Mutating an antibody Fv against an OmpR/PhoB-type domain

The target was an OmpR/PhoB-type domain-containing protein from the Terrabacteria group.

Target sequence: MFRPEELLARIRVALRRNISEQSLDQAQPIFVNGNLQIDYLANTVFVHGKEVHLTPIEYKLLVVLSKHVGKVLTHNFLLKEVWQTVLQSDVPSLRVFMATLRKKIEEDPANPKYIQTHIRVGYRMLRHVEEE

Starting Fv, with VH and VL each numbered sequentially: VH: EVQLVQSGAEVKKPGESLKISCKGSGYSSTFPPIGWVRQMPGKGLEWMGIIFANYGETRYSPSFQGQVTISADKSITTAYLQWSSLKASDTAMYYCARYGSGGPTITLDLWGQGTLVTVSS VL: DIVMTQTPLSSPVTLGQPASISCRSSQSLLDLEGYEHLSWLQQRPGQPPRLLIYEASERASGVPDRFSGSGAGTDFTLKISRVEAEDVGVYYCMQSVDPPYTFGGGTKVEIK

In silico complex, binder last:
Amino acid sequence: MFRPEELLARIRVALRRNISEQSLDQAQPIFVNGNLQIDYLANTVFVHGKEVHLTPIEYKLLVVLSKHVGKVLTHNFLLKEVWQTVLQSDVPSLRVFMATLRKKIEEDPANPKYIQTHIRVGYRMLRHVEEE
Amino acid sequence: EVQLVQSGAEVKKPGESLKISCKGSGYSSTFPPIGWVRQMPGKGLEWMGIIFANYGETRYSPSFQGQVTISADKSITTAYLQWSSLKASDTAMYYCARYGSGGPTITLDLWGQGTLVTVSS
Amino acid sequence: DIVMTQTPLSSPVTLGQPASISCRSSQSLLDLEGYEHLSWLQQRPGQPPRLLIYEASERASGVPDRFSGSGAGTDFTLKISRVEAEDVGVYYCMQSVDPPYTFGGGTKVEIK
């Protein structure tokens, strides 16, 4: 029979071990990039430790970007990954979803820290190291 | 030729429900985003909302959130605007419009003929 | 919400003379790719609106070259170089940079 304190200690050890063992090989169940955090298991997003509500499409876009940090993802790649269809006429719709996503995760959507636009090509998530 | 054909004019009483339609034709393989615009008698244009049917997403103007429902049936390329309980202040012309791809921005490049809704007791 | 302000409210014009319509937004309509999300619509009497100009300065298909758009950021202008009888109607600017999308109050162009 576990005492509450013993159970909490075992959970803390497991969480530290899990993060440490997974951080070098592949994406962890929790993504961290500066002040942006994604819990892939819970489908929850935090900015500065505060939960942010995303629509299903906004979340899917953020997840795809977060799994390819540093890589430019083309408009067509994003459209295919999120909706399984690719039409050039859908690029303006993609821009709407990216704009509303930026409003929710960027401190200044006009000067984004996380989601960079590559003009005529697509989008890239930038890696940041949170200092403060 | 791509066209948006709206359902016919409606005369209703307050408290009644209504669903009007906007049927597109000439689309090749996808259903473009469809917006709804209200024009009250003698007034300007008001954006009500947009449905991205291919993405399962809807955006409403705050003025219309909770007042109407925007939906679509992709299989017949039809968008809908729906009230559960009409008010006399809902008397207006209602347009649907396609958000086209004439360039890299969302634009209203094709408009339906309008559906006049009259709500009076 | 982005407020769109049009001036003048009414523009009576002699046939064949120019008309100029101003639209100002409460926020920049420029996106991060450098596109201006400003459209101009024409509504002739008894008709639905029709797209004239998109991206501030691009004429829609079938729009005569007497219509031109200019401006950037928060200040935009629609010009009709020589007004014709068929140009009578109400003109609206519209922003589509940020939902809720919003229209200007309209400018009535009429022949005096």
């Amino acid at each position: 029979m576990f005492r509450p304190e013993e159970l909490l200690a075992r959970i803390r050890v497991a969480l530290r071990r899990n993060i440490s063992e997974q951080s070098l090989d592949q994406a962890q169940p929790i993504f961290v990039n500066g002040n942006l955090q994604i819990d892939y298991l819970a489908n929850t997003v935090f900015v500065h430790g505060k939960e942010v509500h995303l629509t299903p499409i906004e979340y899917k876009l953020l997840v795809v970007l977060s799994k390819h940090v540093g890589k430019v993802l083309t408009h067509n790649f994003l459209l295919k990954e999120v909706w399984q269809t690719v039409l050039q006429s859908d690029v303006p719709s993609l821009r709407v979803f990216m704009a509303t996503l930026r409003k929710k995760i960027e401190e200044d959507p006009a000067n984004p820290k996380y989601i960079q636009t590559h003009i005529r090509v697509g989008y890239r998530m930038l890696r940041h190291v949170e200092e403060e | 030729e791509v066209q948006l054909v709206q359902s016919g004019a409606e005369v209703k009483k307050p408290g009644e429900s209504l669903k009007i339609s906007c049927k597109g034709s000439g689309y090749s393989s996808t259903f473009p985003p469809i917006g709804w615009v209200r024009q009250m008698p003698g007034k300007g244009l008001e954006w009500m909302g947009i449905i991205f049917a291919n993405y399962g997403e809807t955006r409403y103007s705050p003025s219309f959130q909770g007042q109407v429902t925007i939906s679509a049936d992709k299989s017949i390329t039809t968008a809908y605007l729906q009230w559960s309980s009409l008010k006399a202040s809902d008397t207006a012309m209602y347009y649907c419009a396609r958000y086209g791809s004439g360039g890299p921005t969302i634009t209203l490049d094709l408009w339906g003929q309008g559906t006049l809704v009259t709500v009076s007791s | 919400d982005i407020v769109m302000t049009q001036t003048p409210l009414s523009s009576p014009v002699t046939l064949g003379q120019p008309a100029s319509i101003s639209c100002r937004s409460s926020q920049s309509l420029l996106d991060l790719e450098g596109y201006e999300h400003l459209s101009w619509l024409q509504q002739r009497p008894g008709q639905p609106p029709r797209l004239l100009i998109y991206e501030a300065s691009e004429r829609a298909s079938g729009v005569p070259d007497r219509f031109s758009g200019s401006g950037a950021g928060t200040d935009f202008t629609l010009k009709i170089s020589r007004v014709e009888a068929e140009d009578v109607g109400v003109y609206y600017c519209m922003q589509s940079v940020d939902p809720p999308y919003t229209f200007g109050g309209g400018t009535k162009v009429e022949i005096k």

Every structure and binding change here came from a computer's prediction, and none was measured.

1. The first mutant paired VH N54D with VH G100V. VH N54, in CDR-H2, had only grazed target W83, and VH G100, in CDR-H3, had made no lasting contact. The prediction was that the pair hurt binding badly. The mutant could not be placed reliably on the target, so there were no new contacts to explain the loss, and the starting design stayed.

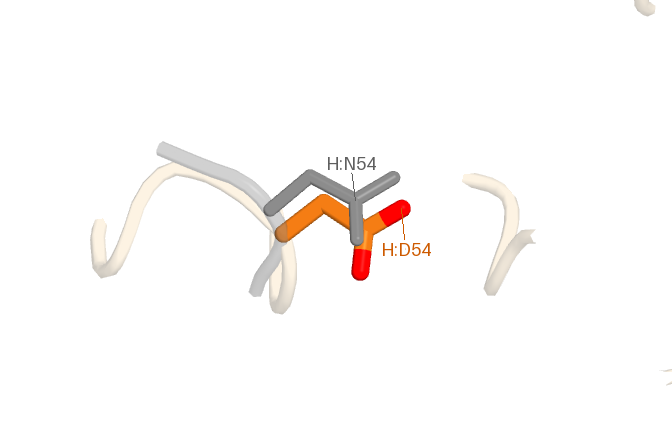
VH N54D, with the old side chain gray and the new one orange; target residues, blue in the close-ups, were too distant to draw here. Only one of the repeated predictions is pictured each time, with dashes for its possible hydrogen bonds; the text follows the consensus of the predictions, so the two can differ.

2. Next came VH N54D, E57L and I106G together. VH N54 had brushed target W83, and VH I106 had rested on target P92 and V96. VH E57 had lain against target T55, I57 and F97, hydrogen bonding to T55 and the backbone of I57. With these swapped in, the Fv ended up a much weaker predicted binder. No dependable complex emerged. Leucine cannot make glutamate's side-chain hydrogen bonds, and glycine has no side chain to pack, so either loss may have mattered.

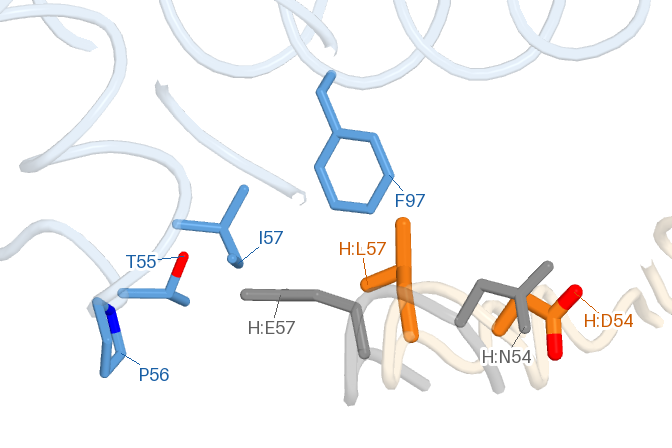
VH E57L and N54D, with target T55, P56, I57 and F97.

3. VL L32F was tried alone. This CDR-L1 leucine had sat against target R102, in a helix, and the loop residues A110 and P112. The mutant was flagged as probably binding far more loosely than the best design so far. Its position on the target was uncertain, but a plausible reading was that a rigid aromatic ring did not fit a spot suited to the smaller leucine.

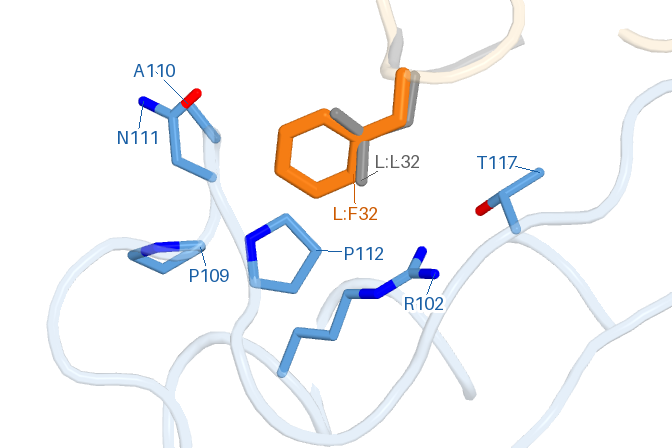
VL L32F laid onto the earlier design's pose, near target R102, P109, A110 and P112.

4. This mutant combined VH E57L with VL D31P. The glutamate had hydrogen bonded to target T55 and the I57 backbone, while the aspartate had just reached target R95. In the prediction, the two mutations seemed to do serious harm to binding. No convincing bound structure was found. Lost hydrogen bonds were one possible cause, and a CDR-L1 backbone constrained by proline was another.

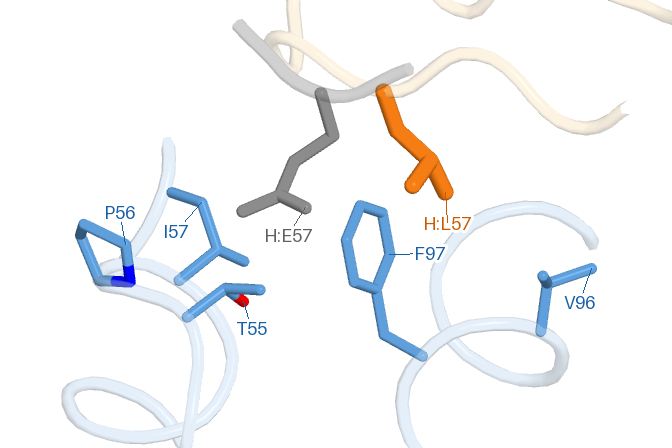
VH E57L, with target T55, I57, V96 and F97.

5. VH S101D came with VL Y101L. The serine had leaned on target S89, and the tyrosine, in CDR-L3, had skimmed target V96. Swapping them left a binder predicted to be far weaker. With no trustworthy arrangement to inspect, the cause stayed open. An added negative charge near target S89 might have been costly, or the tyrosine might have been supporting neighboring antibody loops.

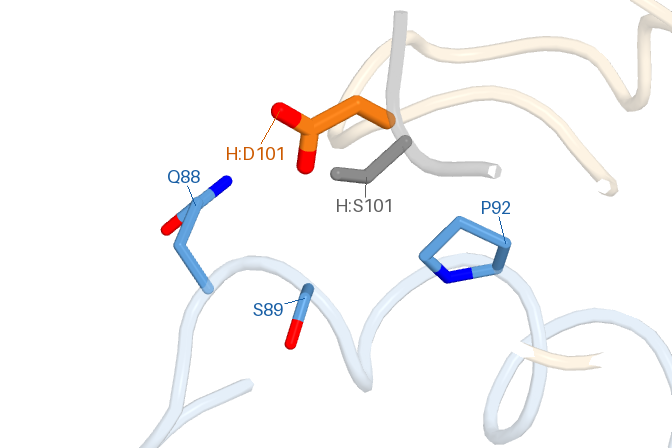
VH S101D, with target Q88, S89 and P92.

6. VL L32F returned, now with VL Y101R. The leucine had touched target R102, A110 and P112, and the tyrosine had lightly met target V96. The pair was flagged as probably much looser than the best design so far. The complex could not be modelled with confidence. VL L32F alone had already caused a large predicted loss, so all this showed about the arginine was that it offered no rescue.

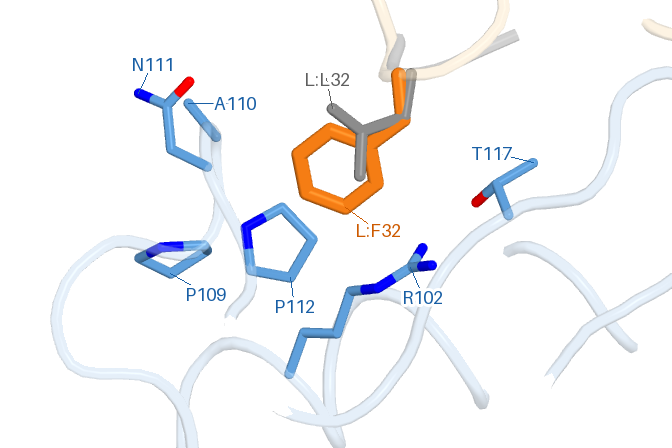
VL L32F overlaid on the earlier design's pose, beside target R102, A110, P112 and T117.

7. VH E57I was paired with VH P104H. The glutamate had contacted target T55, I57 and F97, and the proline's backbone had hydrogen bonded to target R95. The computed verdict was a heavy loss of binding. No reliable placement came out. Isoleucine, like leucine, removed the polar group at VH 57, though replacing proline could also have loosened CDR-H3.

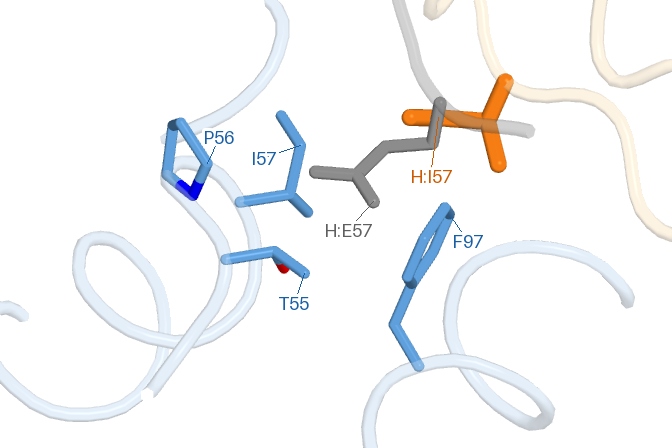
VH E57I, with target T55, P56, I57 and F97.

8. VH N54K was a single mutation, at the asparagine that had grazed target W83. With lysine swapped in, the Fv ended up a stronger predicted binder. The lysine lay against target T85 and formed a salt bridge with target D90, while VH S101 lost its contact with target S89. A long, positive side chain reaching an acidic residue probably explained the gain. That reading also fitted the poor showing of both mutants with a negative aspartate here, although each had carried other mutations. VH N54K was carried forward.

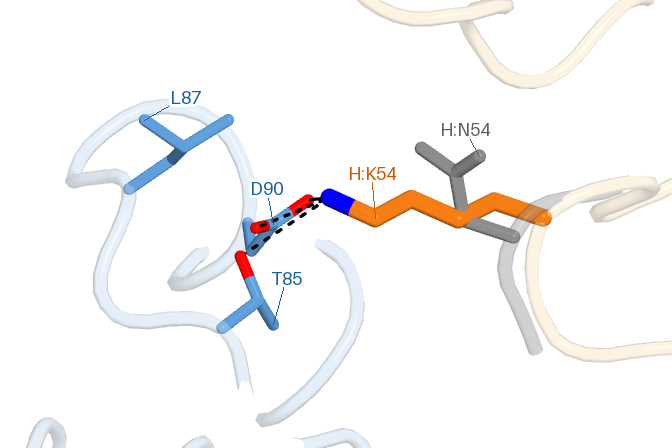
VH N54K, with target T85, L87 and D90.

9. On that background came VH Y55N and VL Y35Q. VH Y55 had nestled among target W83, D90, S93 and F97, with a hydrogen bond to D90. VL Y35 had made only glancing contact with target R95 and R120. The mutant was flagged as probably far looser than the best design so far. It gave no credible bound structure. Taking a ring away from the target's aromatic W83 and F97 was a likely cost, but the VL mutation may have contributed.

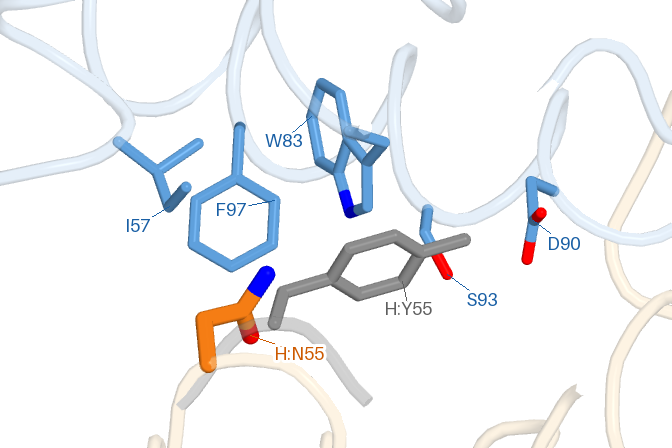
VH Y55N, with target I57, W83, D90, S93 and F97.

10. VH Y55F was tried with VL E58N. The tyrosine had touched target W83, S93 and F97 and hydrogen bonded to D90, while VL E58, in CDR-L2, had no regular partner on the target. By the prediction, this pair seemed to help binding. Phenylalanine kept the ring's packing without the hydrogen bond, VH K54 now also packed against target D90, and VL N58 stayed out of steady contact. The hydroxyl thus looked dispensable, although neither mutation could take the credit alone. Both were kept.

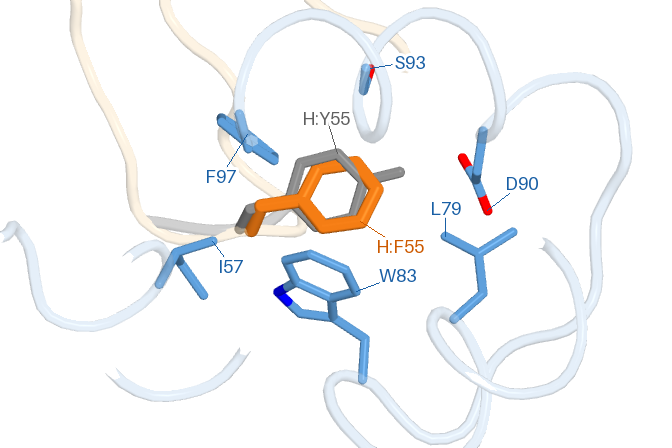
VH Y55F, with target L79, W83, D90, S93 and F97.

11. VL G34E and VL P99F followed. The glycine had made no consistent contact, and the proline had only brushed target V96 and K103. Once they were swapped, the predicted binder came out stronger. VL E34 reached target I119, and VL F99 settled on the target's helical V96 and T100. Elsewhere, VH R59 lost its packing with target F97, and VL Y35 lost a hydrogen bond to target R120. The added surface contact presumably outweighed those losses, and both mutations joined the best design so far.

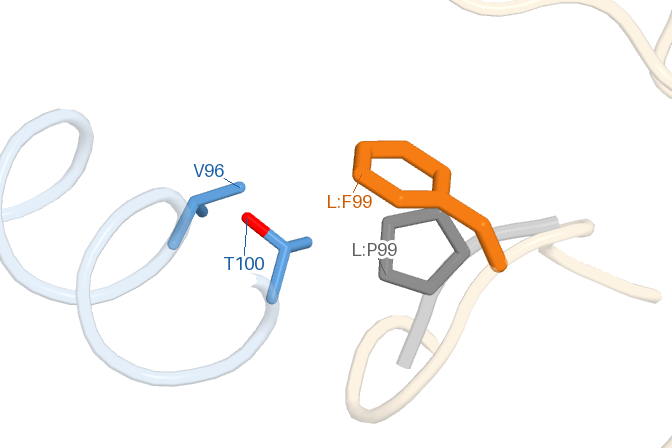
VL P99F, with target V96 and T100.

12. This mutant carried VH G103T, VH I106L and VL D31S. The glycine had skimmed target P92, the isoleucine had rested on target P92 and V96, and the aspartate by now had no stable contact. The trio was flagged as probably tighter than the best design so far. Contacts at the mutated positions were essentially unchanged and did not explain the gain. However, VL E33 moved its salt bridge from target R95 to R102 and gained a hydrogen bond to target T117, so the effect may have been indirect. All three mutations were retained.

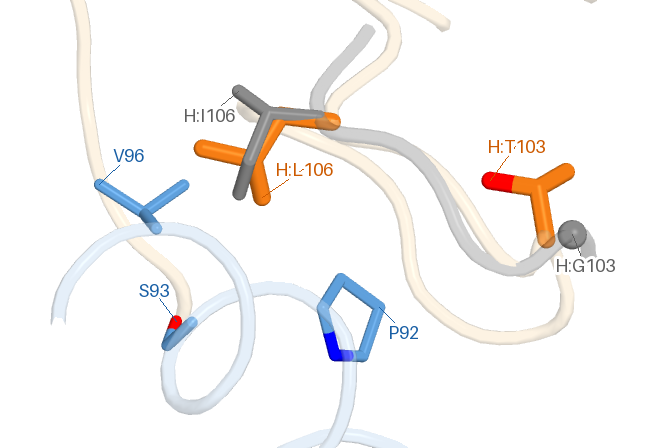
VH I106L and G103T, with target P92, S93 and V96.

13. VH F52Q was combined with VL F99Y. VH F52 had covered target S93, V96 and F97, and VL F99 had lain on target V96 and T100. The prediction for this pair was severe damage to binding. VL Y99 kept the old contacts, but VH Q52 traded its packing for a hydrogen bond to target S93, and VH E57 stopped packing against target T55. The likelier culprit was the glutamine, a poor replacement for a ring on a hydrophobic helix face. Neither mutation was kept.

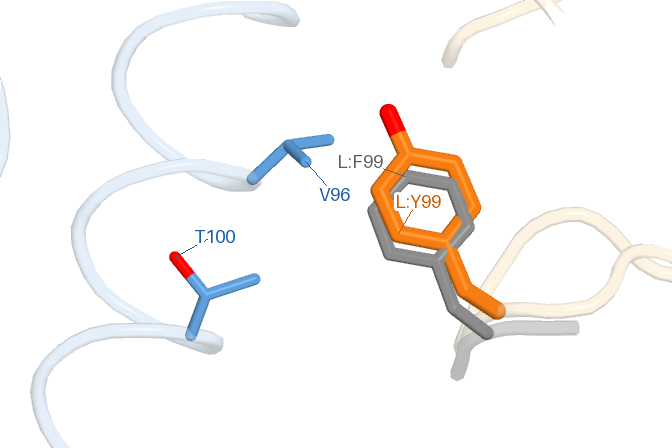
VL F99Y, with target V96 and T100.

14. VH F55Y and L106I, both reversions, came with VH S101T. VH F55 had touched target W83, D90, S93 and F97, VH L106 had touched target P92 and V96, and VH S101 was back against target S89. With these swapped in, predicted binding ended up about the same as for the best design so far, which stayed in place. VH Y55 regained its hydrogen bond to target D90 and reached target I57, while VH K54 lost its packing with D90. The other two positions kept their partners. These similar side chains may have been interchangeable, or their effects may have cancelled.

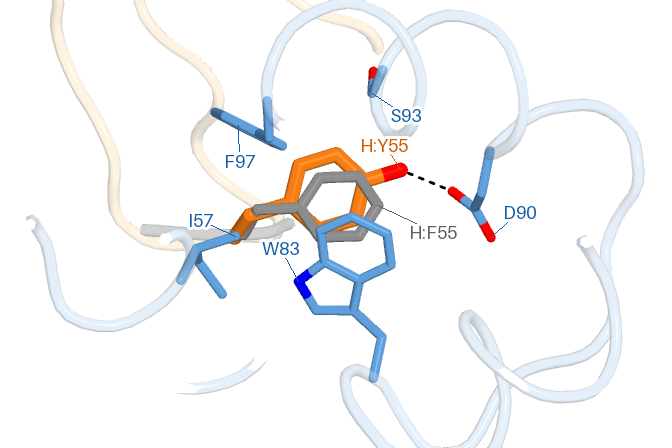
VH F55Y, with target I57, W83, D90, S93 and F97.

15. VH F52Y was paired with VH L106F. The phenylalanine had sat on target S93, V96 and F97, and the leucine on target P92 and V96. This mutant was flagged as probably looser than the best design so far. VH Y52 lost contact with target V96, while VH F106 kept the leucine's partners and added target S93. Two enlarged side chains may have crowded each other over the same stretch of helix. The pair was set aside.

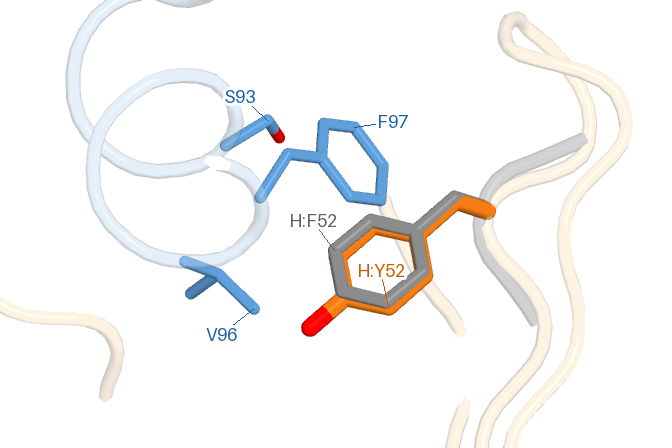
VH F52Y, with target S93, V96 and F97.

16. VH F52W changed only the ring that had covered target S93, V96 and F97. In the prediction, it seemed to matter little for binding. Tryptophan held on to target V96 and F97 and hydrogen bonded to S93, while packing was lost between VH K54 and target D90 and between VH F55 and target S93. A larger ring was apparently tolerated when it still covered V96 and F97. The mutation was not adopted.

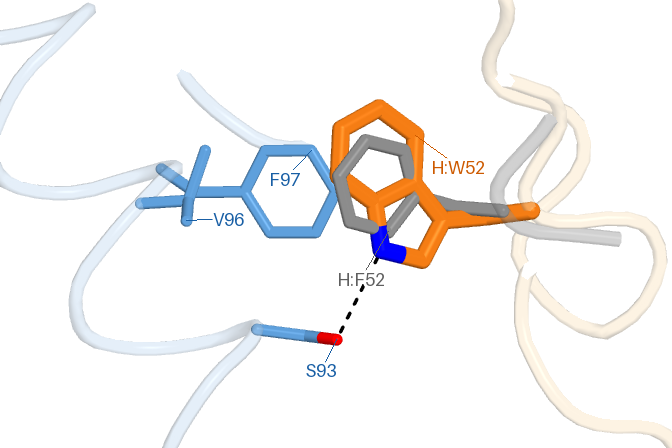
VH F52W, with target S93, V96 and F97.

The best design overall was mutant 12, predicted to bind far better than the start. It carried VH N54K, Y55F, G103T and I106L, together with VL D31S, G34E, E58N and P99F.

Final sequence: VH: EVQLVQSGAEVKKPGESLKISCKGSGYSSTFPPIGWVRQMPGKGLEWMGIIFAKFGETRYSPSFQGQVTISADKSITTAYLQWSSLKASDTAMYYCARYGSGTPTLTLDLWGQGTLVTVSS VL: DIVMTQTPLSSPVTLGQPASISCRSSQSLLSLEEYEHLSWLQQRPGQPPRLLIYEASNRASGVPDRFSGSGAGTDFTLKISRVEAEDVGVYYCMQSVDFPYTFGGGTKVEIK

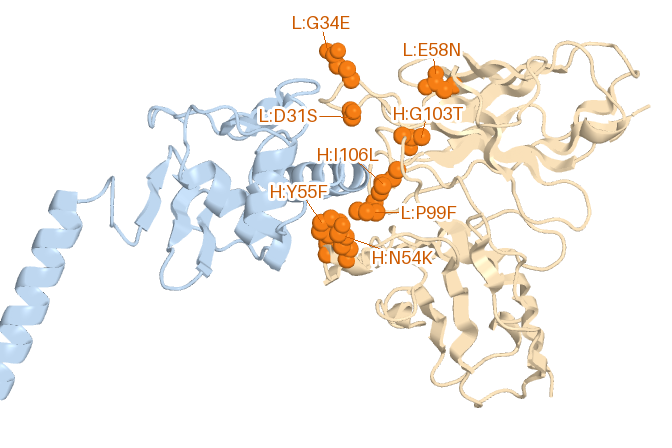
The whole final complex, with the target pale blue, the binder pale orange and the side chains that differ from the start as orange spheres.

The predictions favored hydrophobic cover for the target helix bearing P92, S93, V96, F97 and T100. That meant phenylalanine or tryptophan at VH 52, phenylalanine or tyrosine at VH 55, and leucine or isoleucine at VH 106. Phenylalanine at VL 99 extended the cover, though its gain was shared with VL G34E. Beside target R102 and P112, leucine was strongly preferred to phenylalanine at VL 32.

Around that core, the favored design matched charges. The clearest case was lysine at VH 54, facing target D90. VH R59 paired with target E58, VL E33 with target R102 and VL D98 with target K103, although those three were never mutated. VH E57 supplied hydrogen bonds to target T55 and I57, and the VH P104 backbone one to target R95.

The predictions argued directly against VL L32F. Less certainly, since these came with other mutations, they argued against an acid at VH 54, a hydrophobic residue at VH 57, glycine or phenylalanine at VH 106, and a polar amide in place of the ring at VH 52 or VH 55.